Design review of a minibinder against a Bacteroidota cell division inhibitor

The target is a Bacteroidota protein annotated as a cell division inhibitor, possibly a single domain of it. Its site is a largely hydrophobic surface formed by a helical stretch, the loop leading into it and neighboring loops.

Target sequence: MKIYRLHTKQNLPISKETAWSFLSDPKNLKTITPDYMSFDILSGADRKMFPGQIIQYIVTPILGIKTKWVTEITHVVEDEYFVDEQRFGPYSLWHHKHFIKEIEGGVEMEDIIDYKIPFGWIGQLMHPILVKPKLDEIFAYRRKKLIELFGEFK

Starting binder sequence: NEIYIAYALARTVQFLLDYYAGELSDEEAEDNAELLNRAAQQMSDEEKERFAEELREILHADDPREEVQEIFDEYGFDEAFDERFREYVRRQ

Computed backbone of the complex, before any changes:
Amino acid sequence: MKIYRLHTKQNLPISKETAWSFLSDPKNLKTITPDYMSFDILSGADRKMFPGQIIQYIVTPILGIKTKWVTEITHVVEDEYFVDEQRFGPYSLWHHKHFIKEIEGGVEMEDIIDYKIPFGWIGQLMHPILVKPKLDEIFAYRRKKLIELFGEFK
Amino acid sequence: NEIYIAYALARTVQFLLDYYAGELSDEEAEDNAELLNRAAQQMSDEEKERFAEELREILHADDPREEVQEIFDEYGFDEAFDERFREYVRRQ
């Protein structure tokens, strides 16, 4: 069993409250997700984030195929962090921590994703071929988009 | 072993495309994965490296399903061959 980790940090010249307000609203995820992902929220995004929240959406993460994804928000500490976990979707494990830390001149945003791909050795092959390159592309787009929205940190 | 590896490759692409399209039940996906992972256990390290590179090439092709069909046509794979493949996998 192999558990992979994606770990990124990005500094932005905004307040902790501004960063939280943006990141904690699922409707804003679409603006920082590539268009080809066809991100579409089906339900669960109509109130303020809380532990136990279920959000359903359609995404096109792999091979151009639309996939239903069901997320549970499991932990929320306002202005500091939240955790989302897959309940249904293409991974056998998906656990995403979102941290916001105040720093001199803005915030540091940190993302830690622990994930597992099903199907044993065949799944292990899918990581370097499809999954990791796609995740890297998504987070590169996210980094660029956040700079466009909030400015480059100096 | 080369013909069985080619079959395993074509079946792996087909399996992955069908799975992500939502066309397989949980049981069907588990059965496919078990068969194909057992086939991989028959491969040497060198055969696994070649398999991985060929899989990468097919999955990044413009039409992976067409690539699979070309492999089936080239080797003449049919239901009888699938039975022989399953026997081959079980022998070890």

All structures and outcomes here come from structure prediction, and none has been tested by experiment.

In the starting design, binder helix 1 reaches from target I62, I65 and P90 across to target F119, I122 and M126. Helix 2 lies along target F119 through I122, and helix 3 covers target W121, L125, I129 and L130. Mutations are always in the binder. Each variant is built on and compared with the reference, the best design up to that point.

If N37V is introduced, binding is predicted to weaken sharply. Binder N37, on helix 2, hydrogen bonds to the backbone of target F119, W121 and I122, where the loop turns into a helix. Valine still touches target W121 and I122 but cannot make those bonds, which probably leaves backbone groups there without a partner.

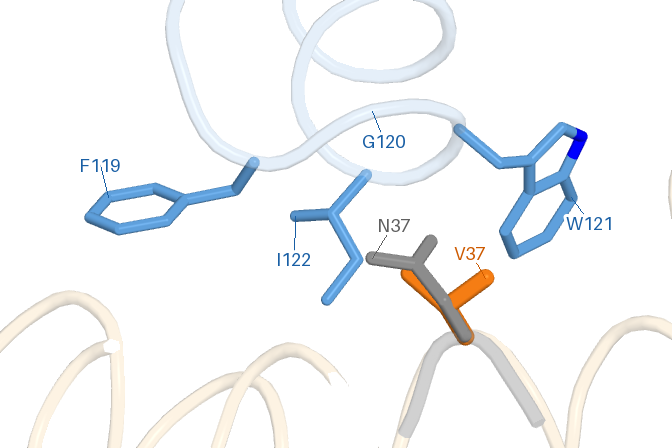
N37V beside target F119, G120, W121 and I122, with the old side chain gray, the new one orange and target residues blue. Throughout, dashed lines are the polar contacts of just the one model drawn; the text goes by what most predictions agree on, which may be fewer bonds.

Following L17V/Y19F, the binder is predicted to bind more tightly, and this variant becomes the reference. On helix 1, binder L17 only grazes target L63 and I65, whereas V17 rests against target I65. Binder F19 keeps the tyrosine's contact with target F119 and adds target P90. Binder Y20 also gains a backbone hydrogen bond to target T67, while binder N37 loses contact with target G120. Helix 1 seems better seated, though the credit cannot be divided between the mutations.

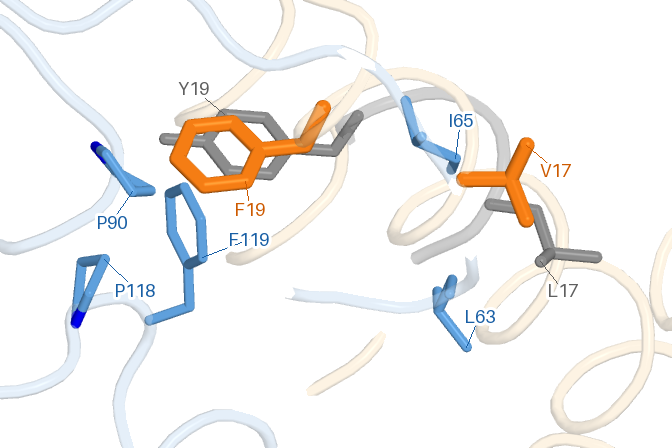
L17V/Y19F with target L63, I65, P90 and F119.

A52Y leaves predicted binding about where it is. On helix 3, the alanine touches target L125, and tyrosine extends that reach to target P128 and I129. Binder H60 meanwhile stops packing against target I129, so gain and loss may cancel. The reference keeps alanine.

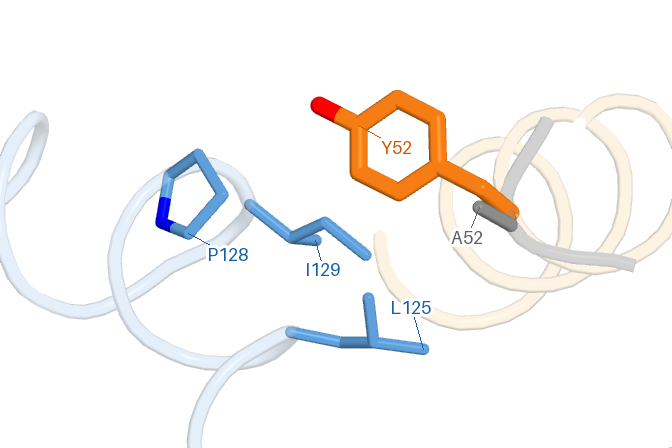
A52Y with target L125, P128 and I129.

Predicted affinity following F19L/H60N decreases relative to the reference. Binder L19 holds target F119 but loses target P90, and binder Y20 loses target I65. On helix 3, binder H60 lies against target I129 and hydrogen bonds to its backbone, whereas asparagine hardly reaches it. New contacts from binder N37 to target G120 and binder F51 to target I122 apparently do not compensate. This variant alone cannot say which mutation is responsible.

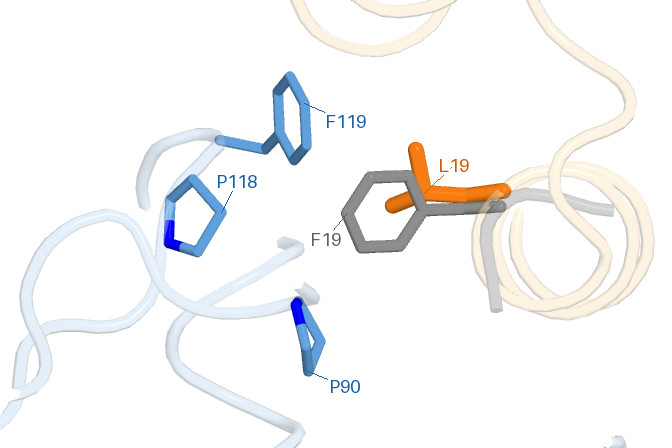
F19L with target P90, P118 and F119.

If the binder undergoes A29E, the complex is expected to form about as readily. Either residue at this helix 2 position touches target F119, the glutamate presumably through its methylene groups, with its charge left in solvent. The mutation is not carried forward.

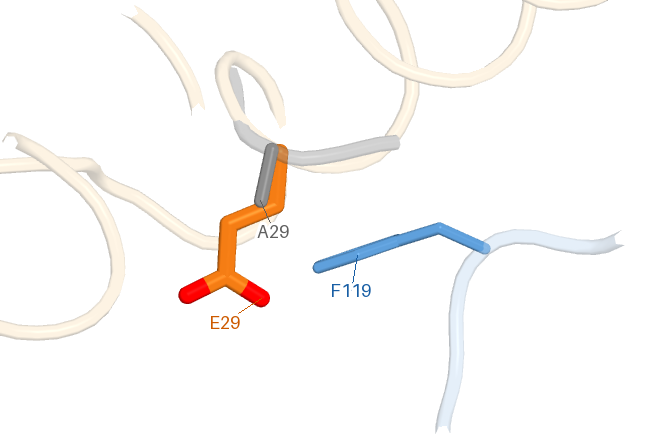
A29E with target F119.

With R56L, the binder is predicted to bind far less readily. Leucine touches target I129 as arginine does, but binder L55 loses that residue, binder H60 loses its hydrogen bond to it, and binder L36 loses target I122. The spread of these losses suggests a shift in how the helices sit.

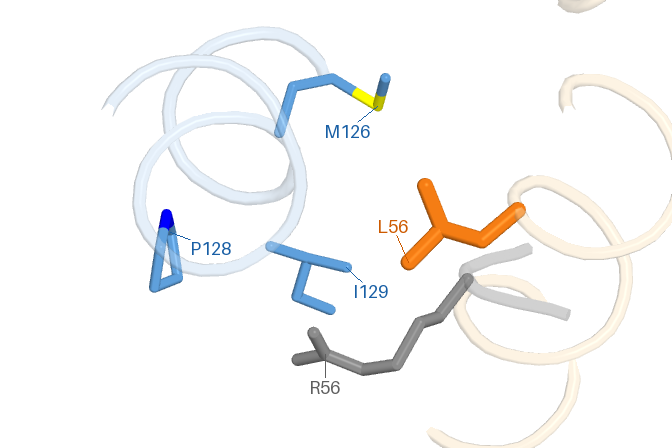
R56L with target M126, P128 and I129.

If A21V is introduced, binding is predicted to weaken. The alanine on helix 1 only skims target I65 and K66, while valine makes firm contact with target I65. Binder N37 trades packing against target I122 for target G120, and binder H60 gains target L130. These contacts do not clearly explain the decline.

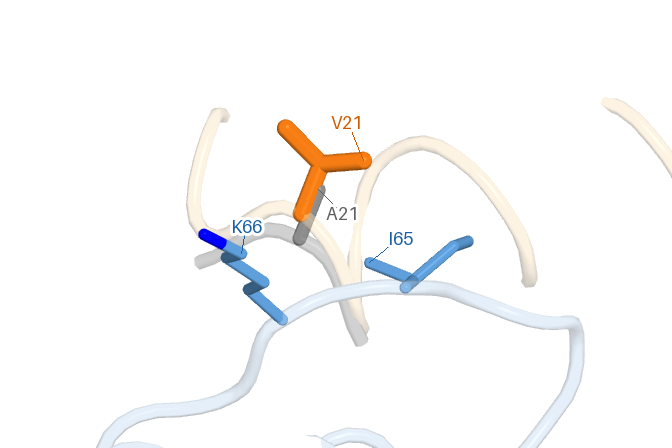
A21V with target I65 and K66.

Following N37D, the binder is expected to bind less tightly. Aspartate has nearly the shape of asparagine, yet it loses the hydrogen bonds to the target backbone and only brushes target W121. Binder F15 gains target I122, to little avail. Together with the valine result, this suggests a need for a neutral amide that can both donate and accept hydrogen bonds.

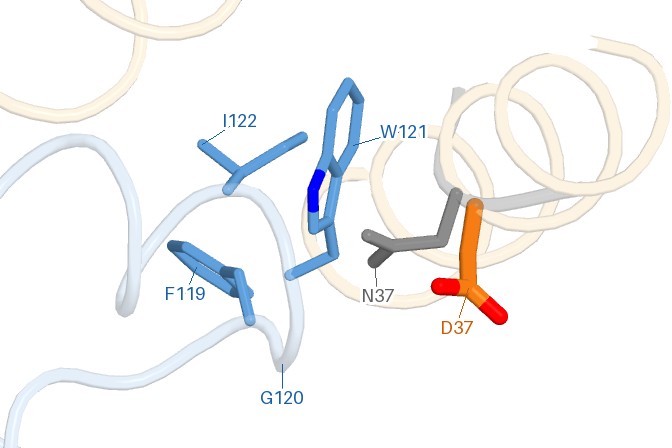
N37D with target F119, G120, W121 and I122.

Y20H moves predicted binding neither up nor down to any clear degree, and is not kept. Histidine retains target I62 and I65 and the backbone hydrogen bond to target T67, while giving up target P90 and M126. The tyrosine's longer reach thus appears dispensable.

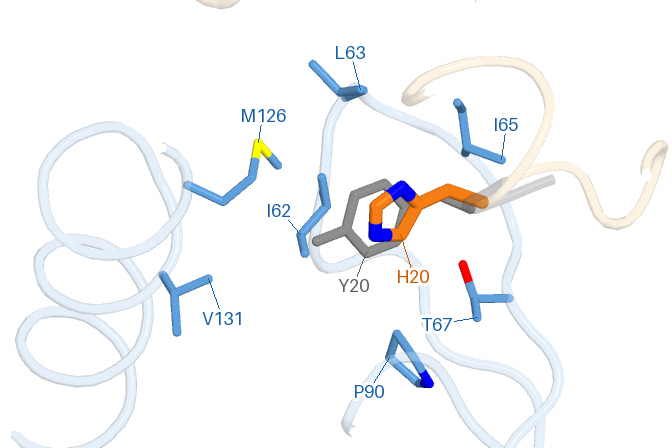
Y20H with target I62, I65, T67, P90 and M126.

Computed affinity following R56I falls far below that of the reference. Isoleucine still meets target I129, but binder L55 loses it, binder L59 loses target L130, and binder F19 loses target P90. Both branched hydrophobic replacements disturb packing elsewhere. Arginine's flexibility or charge may help position helix 3, although its own target contact does not show how.

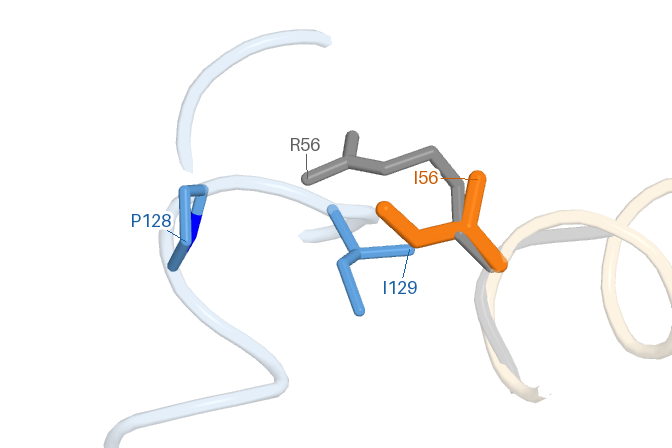
R56I with target P128 and I129.

If the binder undergoes F19I, the complex is predicted to form less readily. Like leucine, isoleucine keeps target F119 and loses target P90, while binder N37 regains target G120. Here the mutation stands alone, which supports the idea that position 19 needs the size and flat face of an aromatic ring.

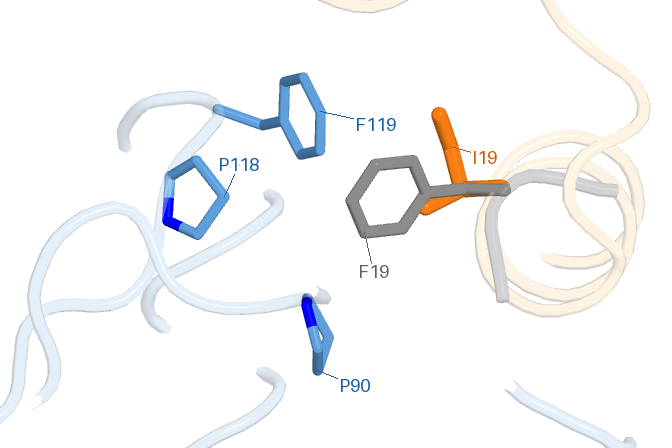
F19I with target P90, P118 and F119.

With Y20L, the binder is predicted to bind more readily, and this variant becomes the reference. Leucine keeps target I62 and I65 and the backbone hydrogen bond to target T67, and drops target P90 and M126. Histidine makes the same contacts without benefit, so an aliphatic side chain may simply suit the target isoleucines better. Repacking could also contribute: binder L16 moves from target M126 to target L63, binder L55 picks up target M126, and binder N37 picks up target G120.

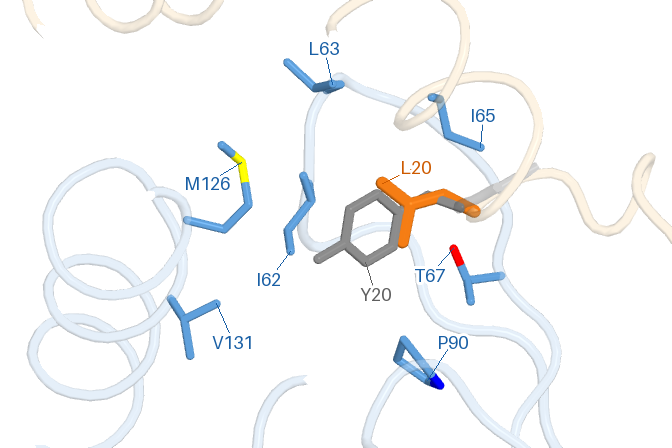
Y20L with target I62, I65, T67, P90 and M126.

If E83R is introduced, predicted binding stays about the same. The position is on binder helix 5, where neither side chain has a lasting contact with the target, so the charge reversal probably goes unfelt. The reference is unchanged.

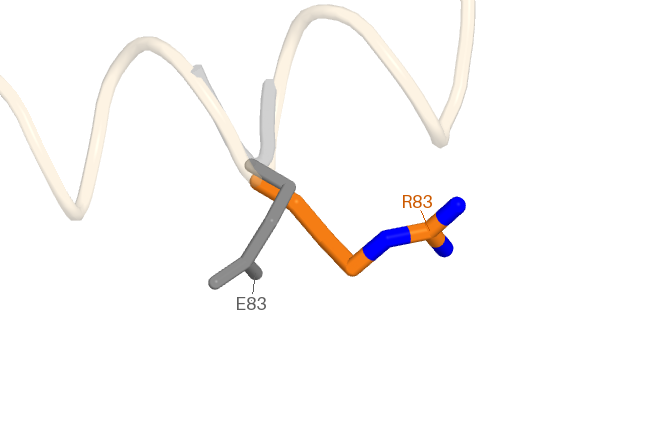
E83R, with no target residue near enough to be drawn.

Following L16W, the binder is predicted to bind more tightly, and the mutation joins the reference. Leucine at this helix 1 position touches target L63, whereas tryptophan lies against target F119, G123 and M126. Glycine has no side chain, so target G123 plausibly leaves a hollow that the broad indole can cover. Binder F15 also gains target I122, while binder A52 and L55 lose target L125 and M126, respectively.

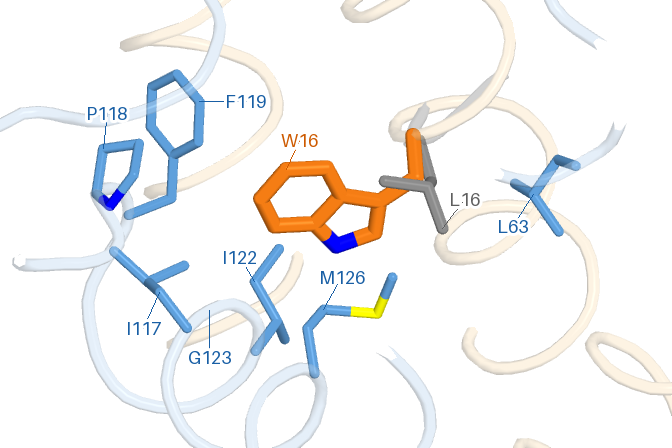
L16W with target L63, F119, I122, G123 and M126.

F19Y/L20Y leaves modelled binding essentially level and is not carried forward. The restored tyrosines keep the existing contacts, binder Y19 adds a hydrogen bond to the backbone of target P90, and binder Y20 adds packing against that proline. The earlier advantage of binder L20 may be offset by the new bond, or may matter less beside binder W16. The paired mutations leave this open.

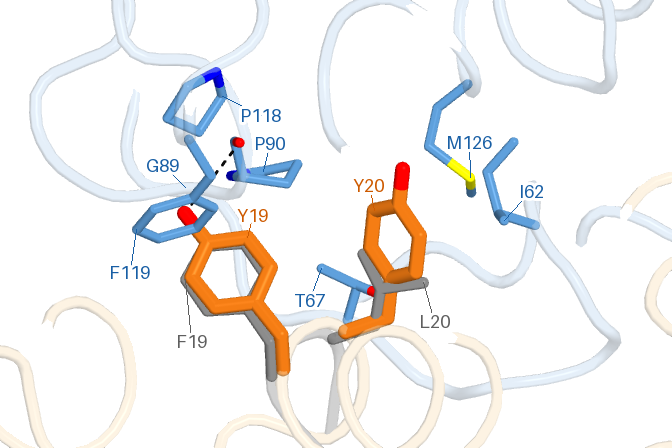
F19Y/L20Y with target I62, T67, P90 and F119.

Predicted affinity following H60N is roughly maintained, and the reference keeps histidine. Asparagine gives up the hydrogen bond to the backbone of target I129 and makes only glancing contact with target I129 and L130, where histidine packs. This points to F19L as the likelier cause of the F19L/H60N decline, though the surrounding sequence now differs.

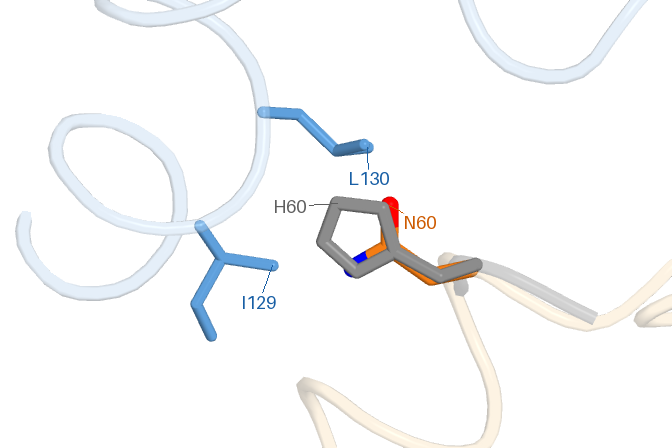
H60N with target I129 and L130.

The best design overall carries L16W/L17V/Y19F/Y20L. It is predicted to bind far better than the starting design, and its interface is modelled with confidence.

Final binder sequence: NEIYIAYALARTVQFWVDFLAGELSDEEAEDNAELLNRAAQQMSDEEKERFAEELREILHADDPREEVQEIFDEYGFDEAFDERFREYVRRQ

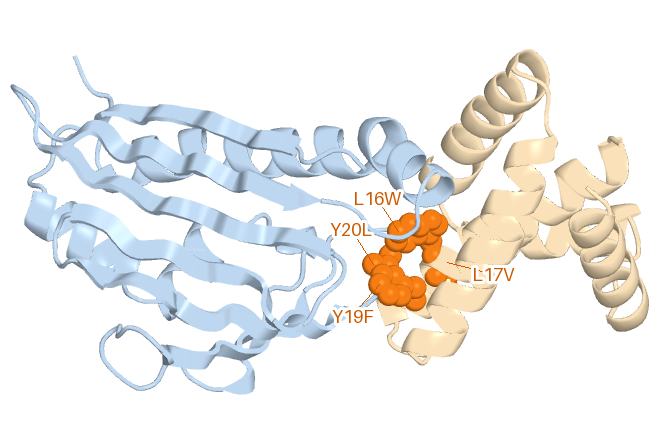
The final complex, with the target pale blue, the binder pale orange and the side chains of L16W/L17V/Y19F/Y20L as orange spheres.

The predictions favor a mostly hydrophobic binder face with a precise polar anchor, binder N37, bonded to the backbone of target F119, W121 and I122. On binder helix 1 they favor tryptophan at 16 over target G123, an aromatic ring at 19 between target P90 and F119, and leucine at 20 against target I62 and I65, although tyrosines at both 19 and 20 do about as well alongside binder W16. Valine at 17 is supported only as part of a pair. On binder helix 3 they favor keeping arginine at 56. Binder T12, F15, A33, L36, A40, K48, F51, L55 and L59 also line the interface but remain untested.

The predictions argue against valine or aspartate at binder position 37, branched aliphatic residues at 19 or 56, and valine in place of alanine at 21. Binder positions 29, 52, 60 and 83 tolerate the single replacements tried, and an added contact does not by itself raise predicted affinity.